The target was a bacterial iron-sulfur cluster assembly protein, and the starting binder was a helical minibinder of 91 residues.

Target sequence: MVDRESLNEIEKQVFDRVITVRDPEFGQTIGSRGLIDEVRVEGDTAYVTYHLTVPFCPDVFALYIGGEIRKKALEVPGIEKAVVRVSGHIHAEALNQKLQEGGG

Starting binder: SLERFREVLDKLPPEERIFFRWFIRMVELMEEYGADPELIAEAIGTLMYIYRLFERGSPDREEVRRRIEEAQRRLEELFEEFLWRKFFGSR

Modelled complex:
Amino acid sequence: MVDRESLNEIEKQVFDRVITVRDPEFGQTIGSRGLIDEVRVEGDTAYVTYHLTVPFCPDVFALYIGGEIRKKALEVPGIEKAVVRVSGHIHAEALNQKLQEGGG
Amino acid sequence: SLERFREVLDKLPPEERIFFRWFIRMVELMEEYGADPELIAEAIGTLMYIYRLFERGSPDREEVRRRIEEAQRRLEELFEEFLWRKFFGSR
């Protein structure tokens, strides 16, 4: 879980936006579940790493969450690119290839 | 509406309820995000096909399970196509 107070100001803005993404299966926010593992900003690029409540949820739900995280990160002024990665999923390598292909 | 499918979840064996709930949720998300009507129609048709397989059963349980798995893969393909159009650009 990310310690929000350790983040710089733009990283806090990215974090505050991405934690509002909702889990498609249960409807709770990913912030309330502690699913964000890293938020880092370098230049105009946000880097966000997340995991899922269960490591075997359908790949398409993992992709949905990653897509929502990318969308939320890009809403932050000054962020032009988002690199989103999933950790801990049984198919993380394949999912991350797909997330990279989608531009994040 | 997809409410009729949620109402039948309790009629399914427990091991099939979680999968059917995931299938319903995929179609709900497609509707909420305004997927193309043709994608939604095909997804609903696939969902109806899966339901009929659960409801009617078959003397060959392995064959029914295989058909459900094939329909699941199709629904996931439709959902992934929706995701690419919505969040990642077209393929």

The site centered on a target helix bearing Val60, Phe61, Leu63, Tyr64, Gly67, Glu68, Arg70 and Lys71. It was flanked by loop residues Pro24, Glu25 and Pro58 and by the C-terminal stretch from Lys98 to Gly103. The binder met it with its second helix (positions 22 to 33) and its fourth (76 to 88).

All structures and effects on binding described here were computed, not measured. Each design was made from the best one so far, the incumbent, and compared with it. Edits always refer to binder residues.

The first design, Phe87Tyr, was neither favored nor disfavored by the calculation. The new hydroxyl offered a hydrogen bond to target Glu68, but the ring stopped packing against target Tyr64 and Lys71, and binder Phe79 also left Tyr64. Gain and loss may have canceled, and the starting binder remained the incumbent.

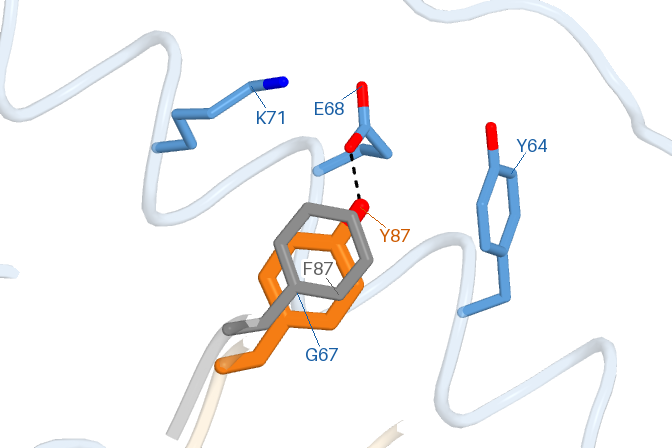
Phe87Tyr beside target Tyr64, Gly67, Glu68 and Lys71, with the old side chain gray, the new one orange and target residues blue. These views use one predicted model apiece and draw its polar contacts as dashes; a bond that most other predictions lack is treated as absent in the text.

Arg25Tyr+Glu80Arg was strongly disfavored, and the complex could not be modeled reliably. Arg25 had donated a hydrogen bond to the backbone of target Pro24, while Glu80 had formed a salt bridge with target Lys98. Reversing that charge plausibly turned attraction into repulsion, although either edit could have been responsible.

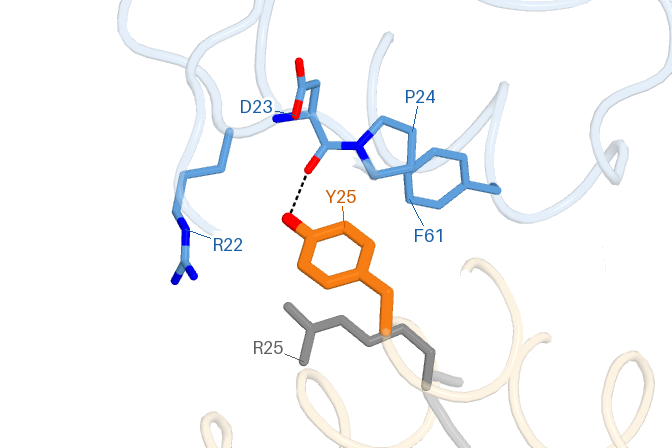
Arg25Tyr near target Arg22, Asp23, Pro24 and Phe61.

The calculation strongly favored Tyr33His+Val64Leu, which became the incumbent. Like the tyrosine before it, His33 hydrogen-bonded to target Tyr64 and Glu68 and packed against Tyr64. Binder position 64 had no persistent target contact with either side chain. The contacts thus did not explain the gain, and neither edit could be credited alone.

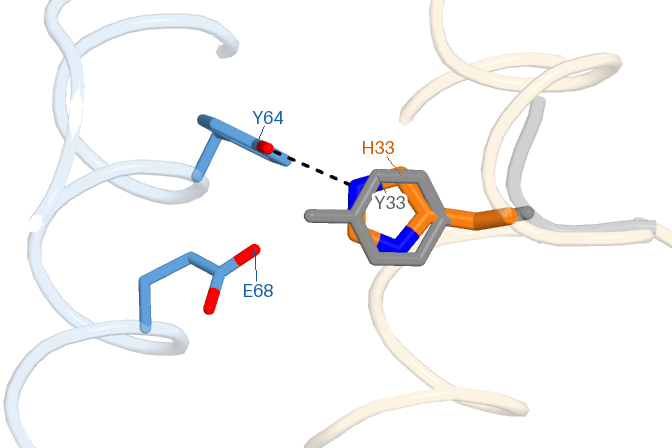
Tyr33His with target Tyr64 and Glu68.

His33Phe+Phe88Lys was heavily disfavored and yielded no dependable binding arrangement. Phenylalanine could not supply the hydrogen bonds of His33. Lysine, meanwhile, put a flexible, charged chain where Phe88 had covered target Gly67, Leu99 and Gly102, a patch with little to offer a charge.

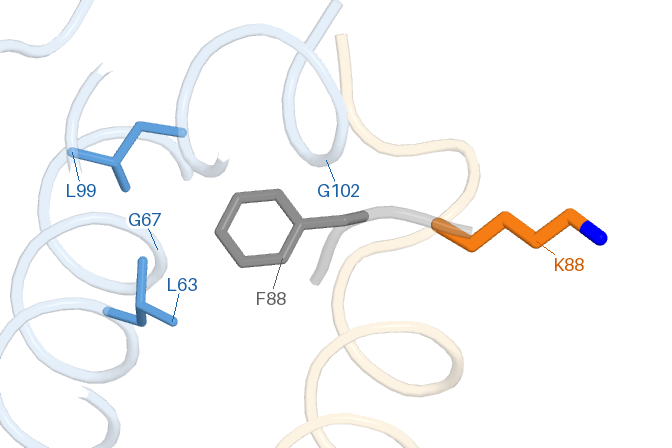
Phe88Lys near target Leu63, Gly67, Leu99 and Gly102.

Glu76Phe+Trp84Val+Phe88Ile was also disfavored by a wide margin. Phe76 packed against target Val60, which the glutamate had only grazed. However, Val84 lost the tryptophan's contacts with target Glu101 and Gly102, and Ile88 retained only Gly102. The short, branched side chains probably left too much of the target's C-terminal stretch uncovered.

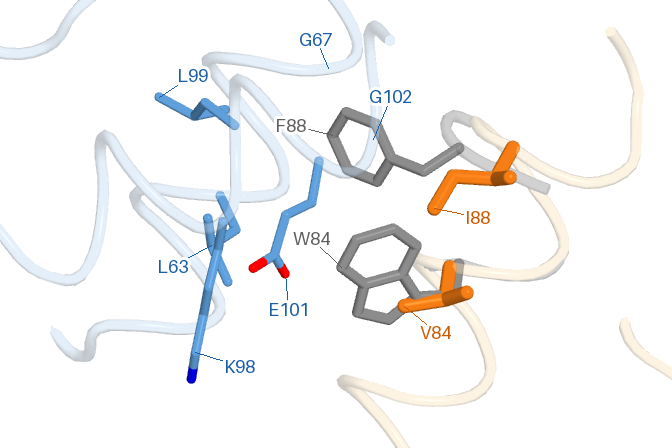
Phe88Ile and Trp84Val among target Leu63, Gly67, Lys98, Leu99, Glu101 and Gly102.

Phe87Tyr, tried again on the incumbent carrying His33 and Leu64, was favored and carried forward. This time the ring kept its packing against target Tyr64, Gly67, Glu68 and Lys71 while adding the hydrogen bond to Glu68, although binder His33 gave up its own bond to that residue. The hydroxyl apparently paid off when it cost the ring no packing, so the value of the edit depended on its background.

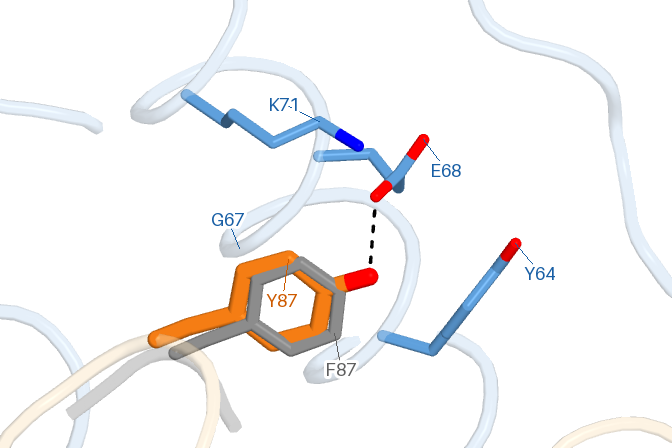
Phe87Tyr against target Tyr64, Gly67, Glu68 and Lys71.

Glu76Tyr+Trp84Phe was strongly disfavored. Tyr76 merely preserved a contact with target Val60, whereas Phe84 scarcely reached target Glu101 and no longer lay against Gly102. Binder Phe79 also lost its packing with target Tyr64. A single ring may have been too small to replace the indole, although the edit at 76 could also have contributed.

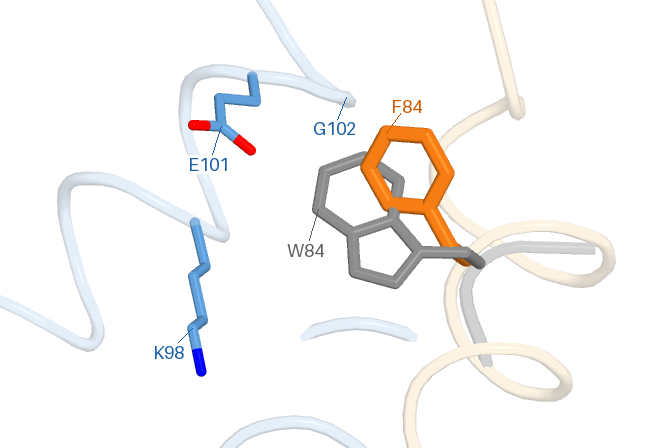
Trp84Phe near target Lys98, Glu101 and Gly102.

The calculation disfavored Arg25Leu+Phe79Ser. Leu25 traded the arginine's backbone hydrogen bond for nonpolar contact with target Pro24 and Glu25, and still touched Phe61. Ser79 kept target Val60 but could not reach Tyr64, and binder Glu80 lost its packing against target Leu63 and Lys98. Removing a ring from the center of the interface was the likelier cost.

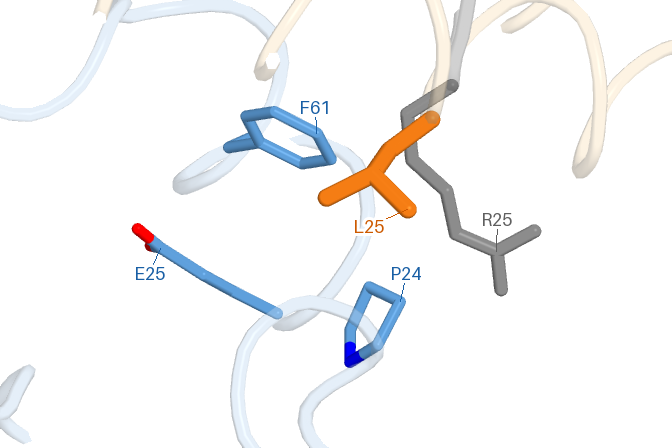
Arg25Leu with target Pro24, Glu25 and Phe61.

Tyr87Trp was disfavored as well. The indole lay against target Leu63, Gly67 and Gly102, abandoning Tyr64, Lys71 and the hydrogen bond to Glu68. Neighboring binder Phe88 lost target Gly67, Arg70 and Leu99, suggesting that the larger ring had crowded it out. A new salt bridge from binder Lys86 to target Glu68 did not compensate.

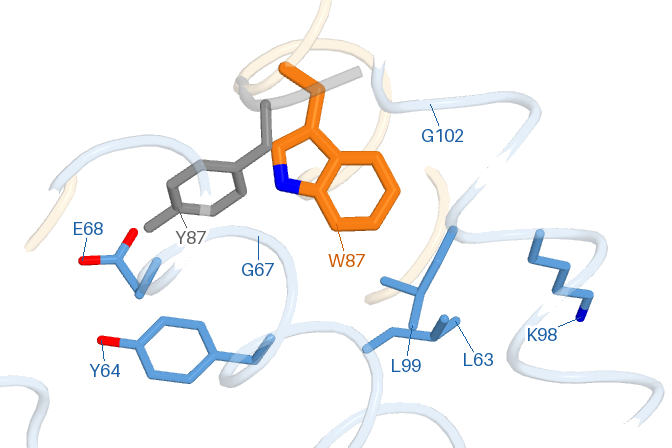
Tyr87Trp among target Leu63, Tyr64, Gly67, Glu68 and Gly102.

Phe79Lys was sharply disfavored, leaving the binder without a credible placement. Phe79 had rested on target Val60 and Tyr64, and burying a charge between them would mean stripping away its water. As a lone edit, this gave direct evidence for the importance of position 79.

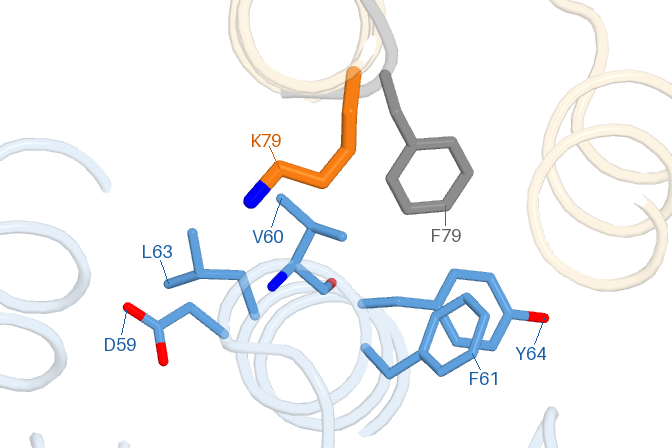
Phe79Lys, overlaid on the earlier design's pose, near target Asp59, Val60, Phe61, Leu63 and Tyr64.

Trp22Leu+Phe79Pro+Leu83Phe was strongly disfavored, and again no reliable complex emerged. Leucine could not replace the hydrogen bond from Trp22 to target Glu25. Proline removed the ring at 79 and probably distorted the helix, while phenylalanine added bulk where Leu83 had fitted against target Leu63 and Tyr64. These effects could not be separated.

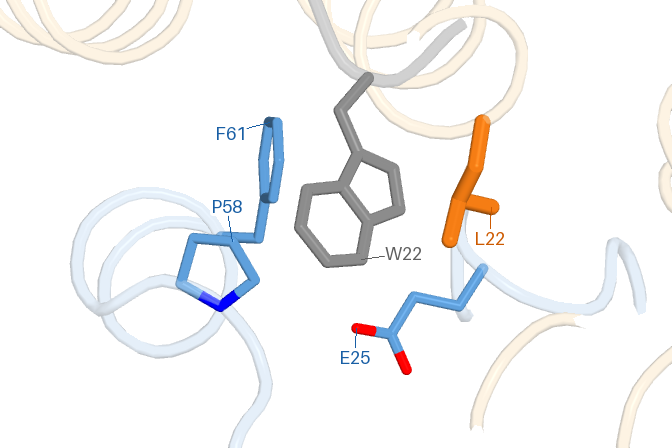
Trp22Leu beside target Glu25, Pro58 and Phe61.

The calculation disfavored His33Phe+Phe88Trp. Trp88 kept the contacts of phenylalanine with target Gly67, Arg70, Leu99 and Gly102, but Phe33 lost the hydrogen bond to target Tyr64 and made only glancing contact with it. This pointed toward position 33 as the cause, without proving it.

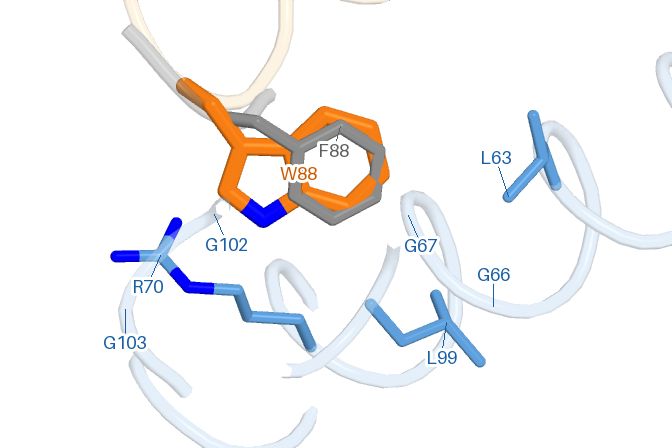
Phe88Trp among target Leu63, Gly67, Arg70, Leu99 and Gly102.

Leu83Ile+Tyr87Asn was heavily disfavored. Ile83 still packed against target Leu63 and Tyr64, whereas Asn87 only brushed Gly67 and lost the tyrosine's other contacts. Binder Phe88 also lost target Gly67 and Leu99. A small polar side chain seemed unable to stand in for the ring.

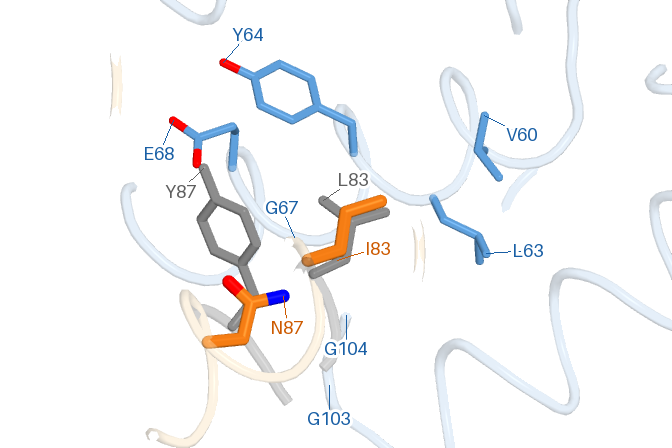
Tyr87Asn and Leu83Ile near target Val60, Leu63, Tyr64, Gly67 and Glu68.

Ile18Met left the calculation essentially indifferent, and the incumbent stayed. Neither side chain made lasting contact with the target, and binder Phe88 lost its packing against target Arg70 at no evident cost.

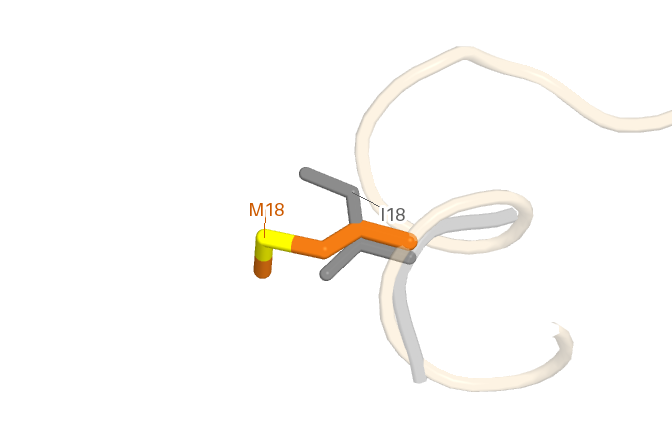
Ile18Met, with no target residue close enough to be drawn.

Trp22His+Arg25Ile+Met48Arg was favored and became the incumbent. His22 preserved the hydrogen bond to target Glu25 and the packing on Phe61, while giving up Pro58. Ile25 exchanged the backbone hydrogen bond to target Pro24 for packing against it, and kept Phe61. Position 48 stayed clear of the interface. Compact side chains may have suited these loops, but no edit was tested alone.

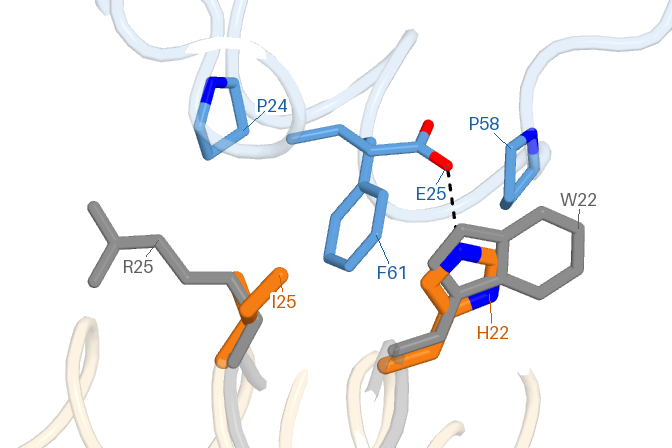
Trp22His and Arg25Ile with target Pro24, Glu25, Pro58 and Phe61.

Leu29Ser+Glu80Asp+Leu83His was strongly disfavored and gave no trustworthy model of the complex. Leu29 had packed against target Pro24 and Tyr64, and Leu83 against Leu63 and Tyr64, so both replacements put polar groups on a largely nonpolar surface. The shorter Asp80 may also have struggled to reach target Lys98.

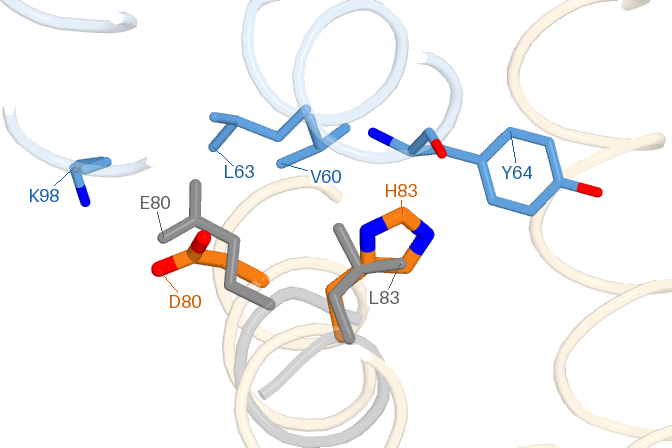
Glu80Asp and Leu83His near target Val60, Leu63, Tyr64 and Lys98.

The best design overall therefore carried Trp22His+Arg25Ile+Tyr33His+Met48Arg+Val64Leu+Phe87Tyr. The calculation strongly favored it over the starting binder and predicted its interface with confidence, although binder Arg91 lay close to the like charge of target Arg70.

Final binder: SLERFREVLDKLPPEERIFFRHFIIMVELMEEHGADPELIAEAIGTLRYIYRLFERGSPDREELRRRIEEAQRRLEELFEEFLWRKYFGSR

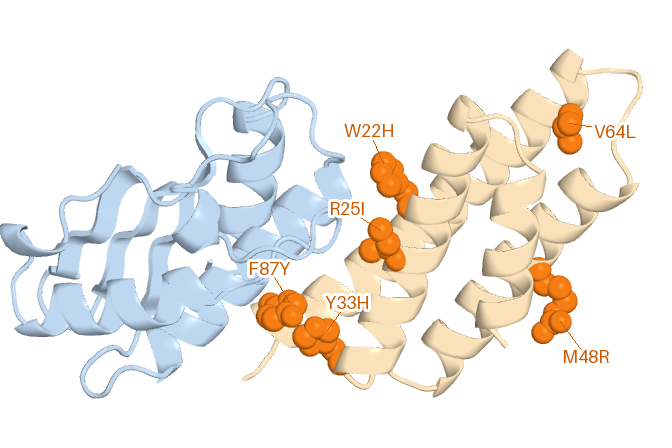
The whole final complex, with the target pale blue, the binder pale orange and side chains differing from the start as orange spheres.

Taken together, the predictions favored a nonpolar core over target Val60, Phe61, Leu63 and Tyr64, supplied by binder Ile25, Met26, Leu29, Phe79 and Leu83. They favored large rings at binder positions 84 and 88 over the target's C-terminal stretch, and tyrosine at 87, where it could both pack and bond to target Glu68. Around this core, the preferred designs had hydrogen-bonding rings at 22 and 33, facing target Glu25 and Tyr64, and glutamate at 80 opposite target Lys98.

The clearest edits to avoid, each tested alone, were lysine at 79 and tryptophan at 87. Combined edits also argued, less directly, against polar residues in the core, smaller side chains at 84, 87 or 88, phenylalanine at 33 and a positive charge at 80.